The residue to watch on this target is a methionine exposed on a helix, with an arginine just before it and glutamates one turn back. A second arginine waits on a neighboring strand, so a binder here has to satisfy both grease and charge. The target is a NIPSNAP family containing protein from Desulfosarcina ovata, possibly one domain of it.

Target sequence: MITCYLRYVIDPYKIDQFEEYAKMWIPLVNKFEGTHHGYWLPYEGANNIAIALFSFPSLKAYEEYRMKIAQDEDCQKAFKFKEETRCIKSIERSFMKPLLE

The binder is a nanobody, numbered sequentially along its chain rather than by an antibody scheme.

Starting nanobody: EVQLVESGGGLVQPGGSLRLSCAASDYTFGIIAMGWYRQAPGKGREFVAAISSSGSILYADSVKGRFTISRDNSKNTVYLQMNSLRAEDTAVYYCAADIMRGSLDPYWGQGTQVTVSS

Predicted starting complex, target first:
């Protein structure tokens, strides 16, 4: 089991667009046998940082997911929405081991 | 920053073959997948094929059975063997790479022209 950690630097004037983008991905990650744990949005502190966590059984499963989403129509709509709104300035992706006990 | 260098494009007759190569260099972190996209004039960029570092392969339906993707992990080089080429395969072919750490957007090569005409 591995967890993908995404840290977004977002445009603080476009939080609503980022929320719409995030809502697209929760079911899309699950569609491709991932488990989306959710998004964490700005509340107190920095007004432009969001985090997402989702898990896959292995790095191989994540690699297959990345290839499949590149040609999936629903994922392409999400990519296009990101490009059109420019709500995200940068994304940092890291892989972590979960410790759940 | 990763750099992708493509080669192998050219002019070929219908039914002919070409082999494209793409070598990745200047990367700090592992490559998750490499692949090929193509763009015909007046059209959007279209997925062709991808191969992961573990050897998992995916093809667009339009090229299945005609194109073969492979990877030399020791050189981080991906190959696209294109057989039974048709006029509709005419496009600029772009190499793409997904890197383990960094942006979620793929890194792109400069592209190589493939032209299928008699």

On the target, the methionine is M67, the arginines are R66 and R93, and the nearest glutamates are E63 and E64. In the starting model, the binder's CDR1 and CDR2 cover the helix, while CDR3 reaches R66 and the strand residues I91, R93 and F95. Both the structures and the effect of each change are computed, by comparing a prediction model's interface scores, and nothing here is measured. The starting nanobody is the first reference.

The first design makes three changes: S to G at position 53 in CDR2, and R to G at 101 and S to T at 103 in CDR3. It scores below the reference, which stays as it was. Before the changes, S53 hydrogen-bonds to the target's E63, while R101 and S103 only graze the strand. Afterward the model gives no reliable placement for the three new residues, so the contacts can't explain the drop or say which change causes it.

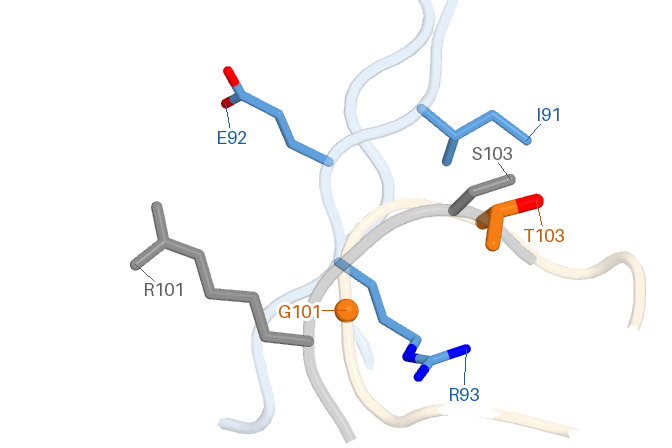
The changes S to T at position 103 and R to G at position 101, with old side chains in gray, new ones in orange and the target's I91, E92 and R93 in blue. In every panel, a dashed line is a polar contact in that particular model; the text goes by what most predictions agree on, which may be fewer bonds.

The next design changes A to F at position 33, in CDR1. Predicted affinity increases, and F33 is carried forward in the new reference. A33 touches only the target's M67; F33 covers both M67 and R66. The likely reason is size: a large aromatic ring offers far more surface to the methionine and the arginine's side chain than a methyl group does.

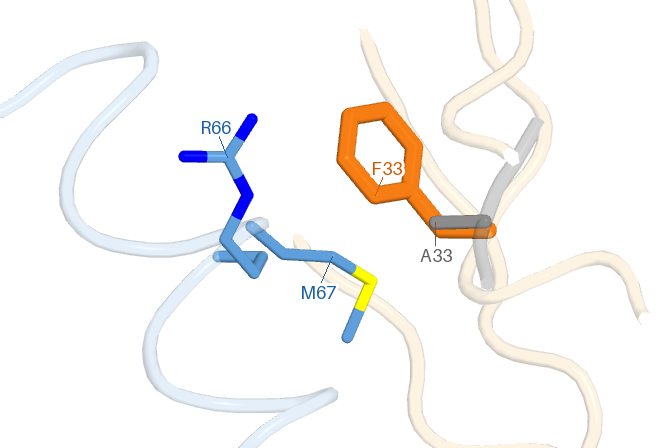
The change A to F at position 33, shown with the target's R66 and M67.

With F33 in place, the next design changes S to T at position 103, in CDR3. The calculation is essentially indifferent, and the reference keeps S103. Both side chains make only marginal contact with the target's I91 and R93. Threonine adds one methyl group to a small polar residue, which is probably too little to matter here.

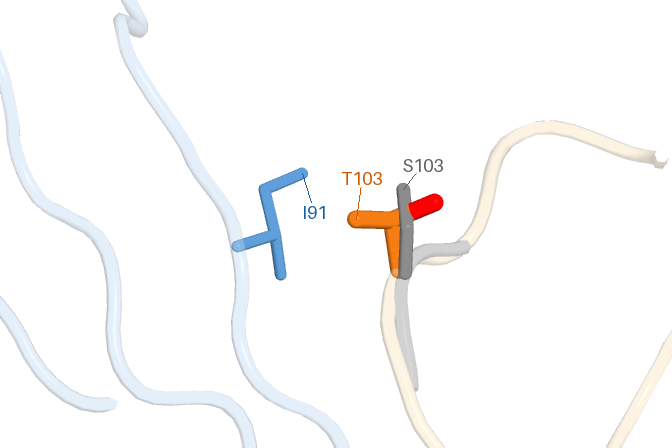
The change S to T at position 103, shown with the target's I91.

Next comes S to G at position 53, in CDR2, this time alone. This design is favored by the calculation, and G53 joins F33 in the reference. That happens even though S53's hydrogen bond to the target's E63 disappears, leaving G53 just brushing that residue. The neighboring S52 now hydrogen-bonds to E63 instead, which may compensate. The same change sat in the unsuccessful first triple; since S to T at 103 is neutral alone, R to G at 101 falls under suspicion, though F33 arrived in between.

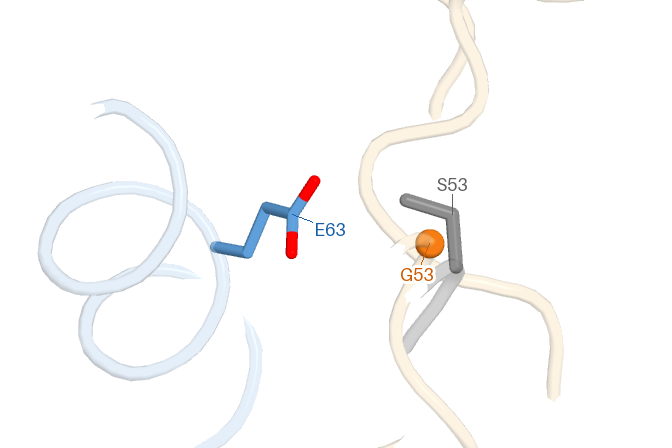
The change S to G at position 53, shown with the target's E63.

The next design changes D to N at position 98, in CDR3. It is predicted to destabilize the complex by a large margin, so D98 stays. In the reference, D98 forms salt bridges with both target arginines, R66 and R93. N98 keeps only a hydrogen bond to R93. The two residues are nearly the same size, so the lost negative charge is the probable cause.

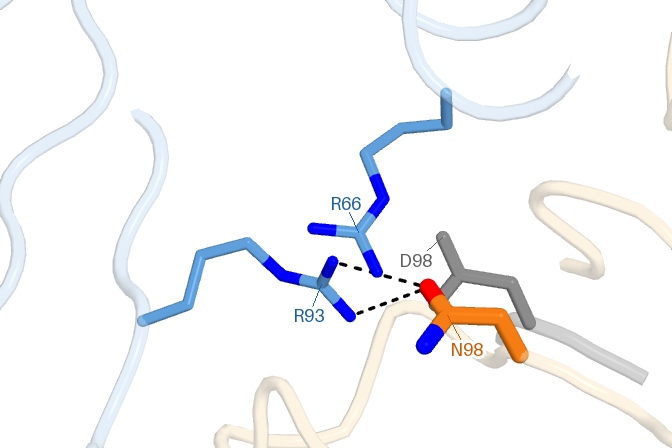
The change D to N at position 98, shown with the target's R66 and R93.

Three CDR3 changes come together next: I to V at position 99, M to Y at 100 and L to G at 104. The combination is predicted to improve binding, and all three enter the reference. V99 keeps the backbone hydrogen bond to the target's R93 that I99 makes. M100 packs on L59 and F95; Y100 does too, and adds packing and a hydrogen bond to E63. G104 gives up its predecessor's packing on L6, R66, I91 and R93 but retains a backbone hydrogen bond to R66. Tyrosine's mix of aromatic ring and polar hydroxyl plausibly helps, but nothing separates its share from the others'.

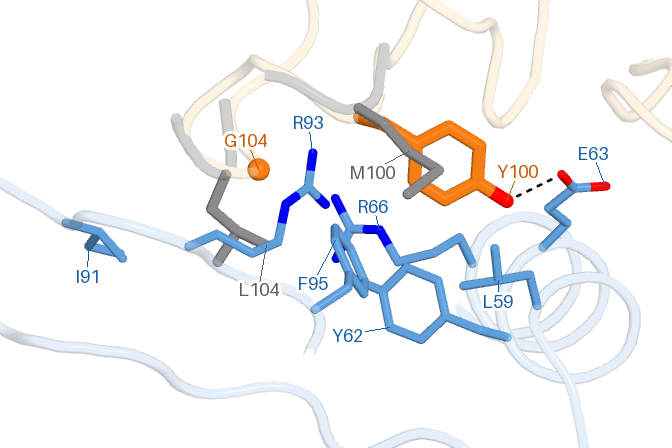
The changes L to G at position 104 and M to Y at position 100, shown with the target's L59, Y62, E63, R66, I91, R93 and F95.

Another triple changes I to V at position 32 in CDR1, A to E at 50 in CDR2 and S to G at 103 in CDR3. Predicted affinity decreases sharply, and none of the three is kept. V32 holds the same target neighbors as I32 (Y62, E63 and R66), and E50 still touches M67 as A50 does. Elsewhere, F33 loses M67 and S56 loses E64. A new acid in a region that already holds E63 and E64 is a reasonable suspect, but this design alone can't isolate it.

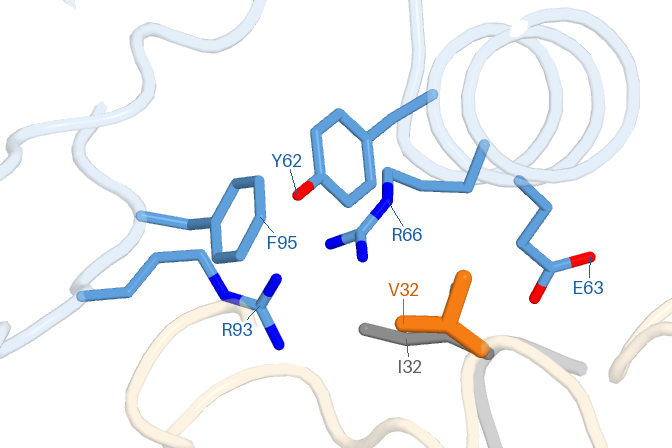
The change I to V at position 32, shown with the target's Y62, E63, R66, R93 and F95.

Here S to G at position 103, in CDR3, is tested by itself. This design scores level with the reference, which keeps S103. The serine packs on the target's I91, while the glycine merely grazes I91 and R93. So small a side chain probably contributes little to begin with. It also makes this change an unlikely culprit in the preceding triple.

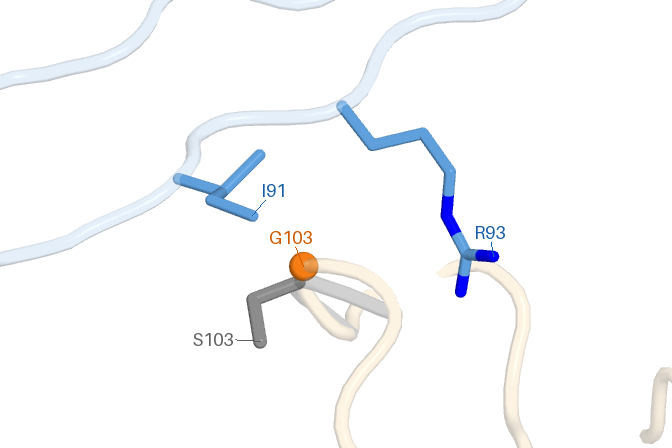
The change S to G at position 103, shown with the target's I91 and R93.

The next design changes F to L at position 33, in CDR1. It is disfavored by the calculation, and the reference keeps F33. The phenylalanine packs on both R66 and M67 of the target; the leucine holds only M67. A50 and S52 also lose their contacts with M67. Leucine is greasy but smaller and not aromatic, which probably leaves the arginine less well covered.

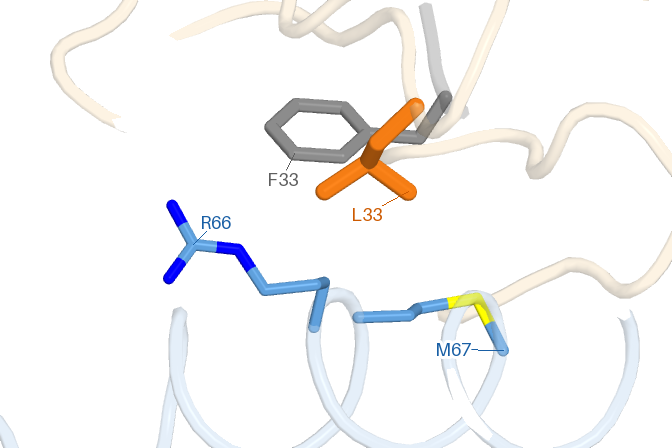
The change F to L at position 33, shown with the target's R66 and M67.

At position 52 in CDR2, the next design changes S to L. It is predicted to impair binding, so S52 remains. S52 packs on the target's M67, whereas L52 packs on E63. Around it, F47 trades A70 and Q71 for M67, and S56 loses its hydrogen bond to E64. A bulky greasy side chain set against a charged glutamate is a plausible mismatch.

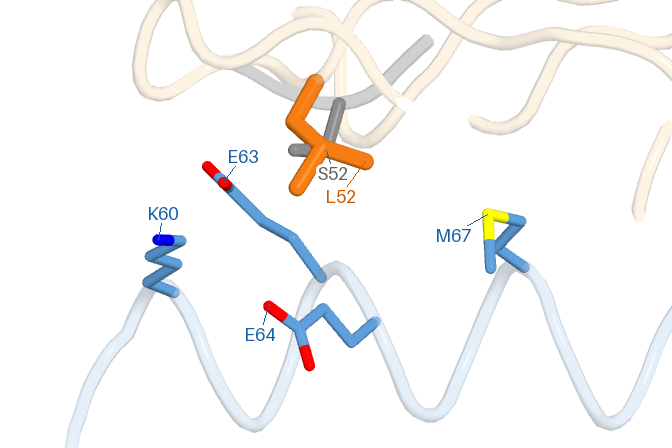
The change S to L at position 52, shown with the target's K60, E63, E64 and M67.

The next design changes G to M at position 53, in CDR2. The complex is predicted to be strongly destabilized, and G53 stays. Neither residue does more than brush the target's E63, so the damage shows up elsewhere: D98 loses its salt bridge with R93, and Y100 no longer packs on E63. Methionine's bulk probably doesn't fit where glycine does.

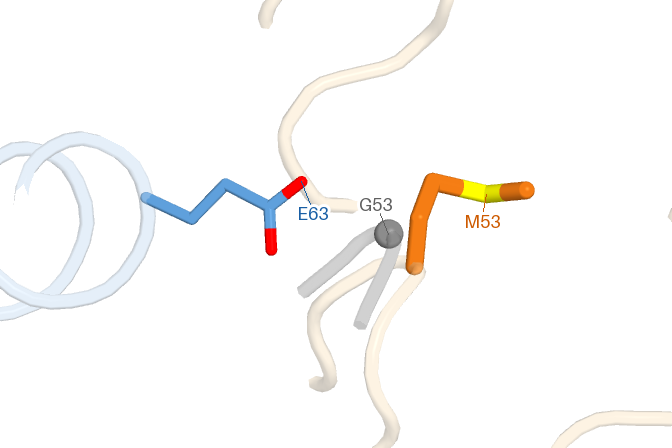
The change G to M at position 53, shown with the target's E63.

S to E at position 54, in CDR2, is the next change. Predicted affinity barely moves, and the reference retains S54. Both residues pack on the target's K60 and make a backbone hydrogen bond to E63, but the serine's side-chain hydrogen bond to E63 is gone. Attraction between the new acid and K60 may offset that loss.

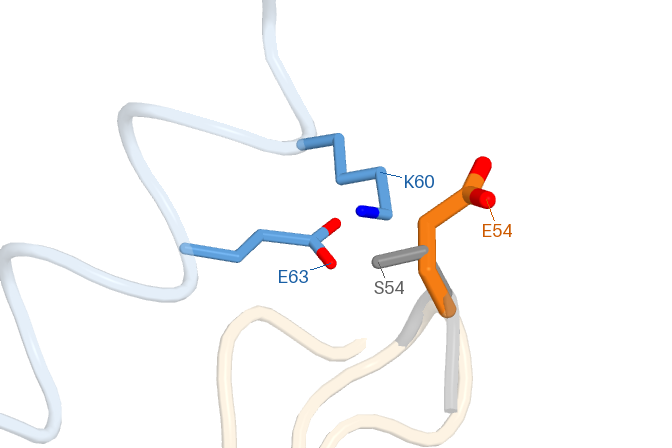
The change S to E at position 54, shown with the target's K60 and E63.

The next design returns to position 98 in CDR3, with D to W. It scores below the reference, and D98 is retained. The salt bridges with the target's R66 and R93 both vanish, and W98 only skims R66 and A70. Tryptophan is large and aromatic but uncharged, so it likely can't replace what the aspartate offers two arginines.

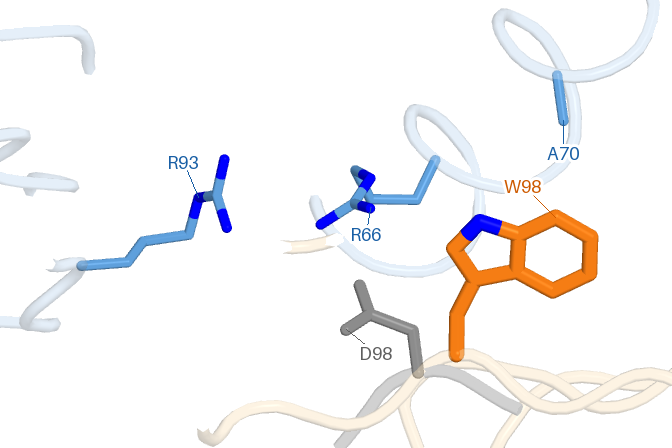
The change D to W at position 98, shown with the target's R66, A70 and R93.

Now S to A at position 52, in CDR2. The calculation sees no real difference, and S52 stays in the reference. Serine and alanine both pack on the target's M67. They are close in size, and the serine's hydroxyl makes no hydrogen bond to the target in the reference, so there is little to lose.

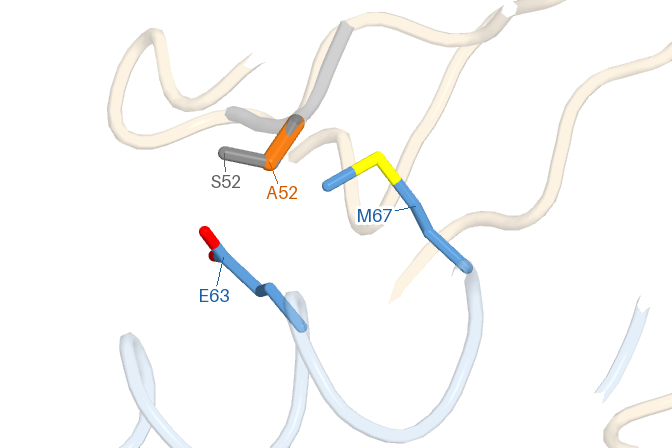
The change S to A at position 52, shown with the target's E63 and M67.

The next design combines F to L at position 33 in CDR1 with Y to D at 100 and S to R at 103 in CDR3. It is heavily disfavored by the calculation, and the reference is unchanged. L33 still reaches R66 and M67, and R103 only grazes I91. D100 loses the tyrosine's packing on L59 and E63 and its hydrogen bond to E63, keeping slight contact with R93 and F95. Leucine at 33 already costs something alone; beyond that, an acid near E63 is probably unwelcome, though the shares can't be divided.

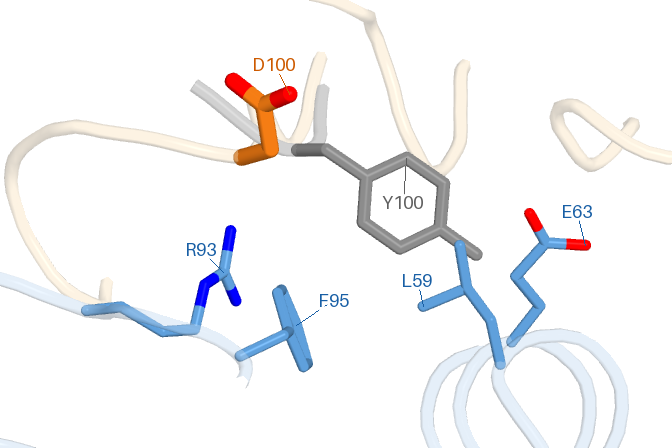
The change Y to D at position 100, shown with the target's L59, E63, R93 and F95.

Another combination takes S to T at position 52 and L to K at 58, both in CDR2, and Y to L at 100 in CDR3. Predicted affinity falls a long way, and nothing is carried forward. T52 touches E63 as well as M67. K58 swaps K68 for Q71, gaining a hydrogen bond there. L100 still packs on L59 and F95 but loses E63 entirely, since leucine has no polar group to offer it. That loss may contribute, but the three effects remain tangled.

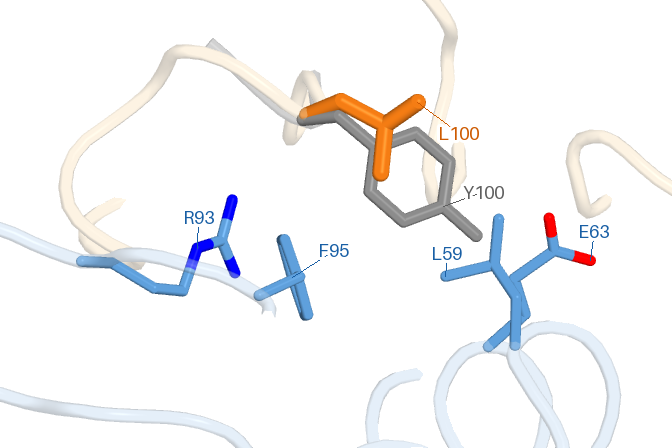
The change Y to L at position 100, shown with the target's L59, E63, R93 and F95.

In the next design, I becomes V at position 51, in CDR2. It scores about the same as the reference, which keeps I51. Both side chains make only faint contact with the target's M67, and they differ by a single methylene group, so a flat result is unsurprising.

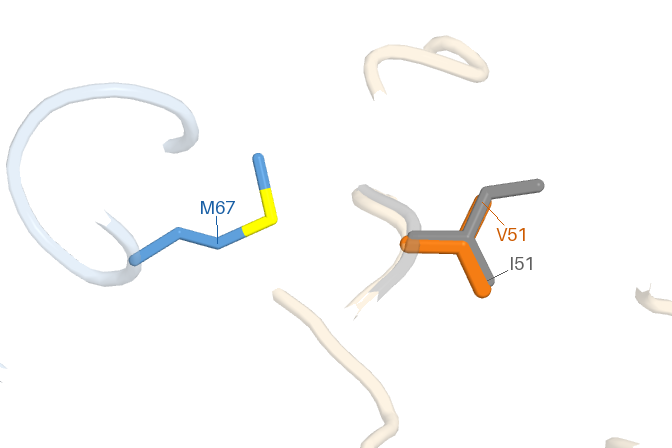
The change I to V at position 51, shown with the target's M67.

Position 31, in CDR1, goes from I to P in the next design. It is predicted neither to improve nor to impair binding noticeably, and I31 remains. Each residue is only marginally in touch with the target's E63, so this side chain probably matters little to the interface.

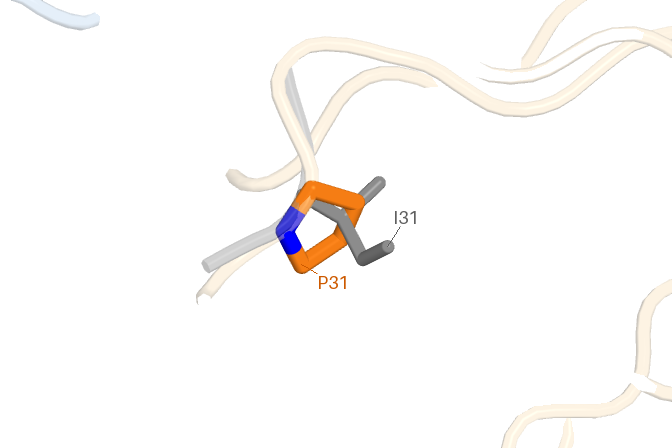
The change I to P at position 31, where no target residue is close enough to be drawn.

The next design changes D to Q at position 98, in CDR3. Binding is predicted to be impaired, and D98 holds its place. Q98 keeps a hydrogen bond to the target's R66 but loses both salt bridges, including the only link from this side chain to R93. As with N and W, the missing negative charge is the likeliest reason.

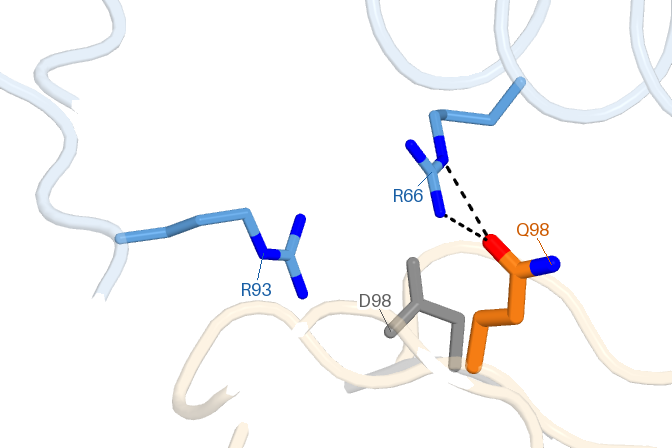
The change D to Q at position 98, shown with the target's R66 and R93.

The best design overall is therefore the reference carrying F33, G53, V99, Y100 and G104, and it scores far above the starting nanobody.

Final nanobody: EVQLVESGGGLVQPGGSLRLSCAASDYTFGIIFMGWYRQAPGKGREFVAAISGSGSILYADSVKGRFTISRDNSKNTVYLQMNSLRAEDTAVYYCAADVYRGSGDPYWGQGTQVTVSS

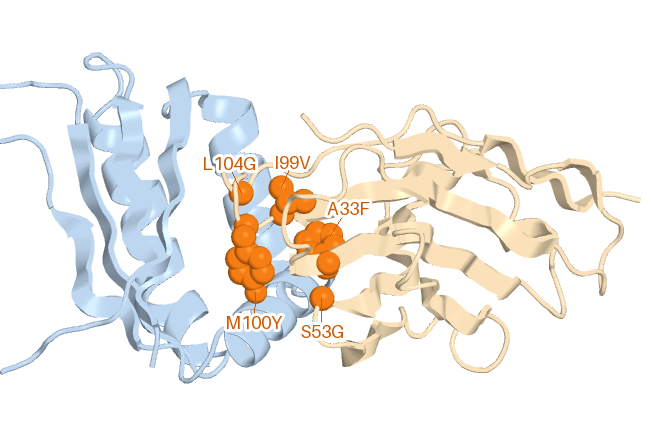
The whole final complex, with the target in pale blue, the binder in pale orange and the side chains that differ from the start as orange spheres.

So what does this target want from a binder? Above all, the predictions favor a negative charge at position 98, facing R66 and R93: N, Q and W all fall short of D there. D105, which forms a salt bridge with K82, looks like a similar match, but it is never varied. At 33 they favor a large aromatic residue over M67 and R66, with F ahead of both A and L. At 100, Y suits the mix of greasy L59 and F95 with acidic E63; D and L appear only in combinations that do badly, so the case for Y is suggestive.

In CDR2, the predictions favor staying small near the helix. G beats S at 53, and M is costly there; at 52, S and A are equivalent, while L is worse. Position 54 accepts S or E. Positions 31, 51 and 103 tolerate the modest changes tried singly, so they offer little leverage.

What to avoid, then, is giving up the charge at 98, shrinking the ring at 33 or adding bulk at 52 and 53. Extra acids near E63 and E64 deserve caution, since E at 50 and D at 100 both sit in poor combinations, but E at 54 shows this is no blanket rule. The separate effects of V99, Y100 and G104 remain open, as does whether any of these designs binds in reality.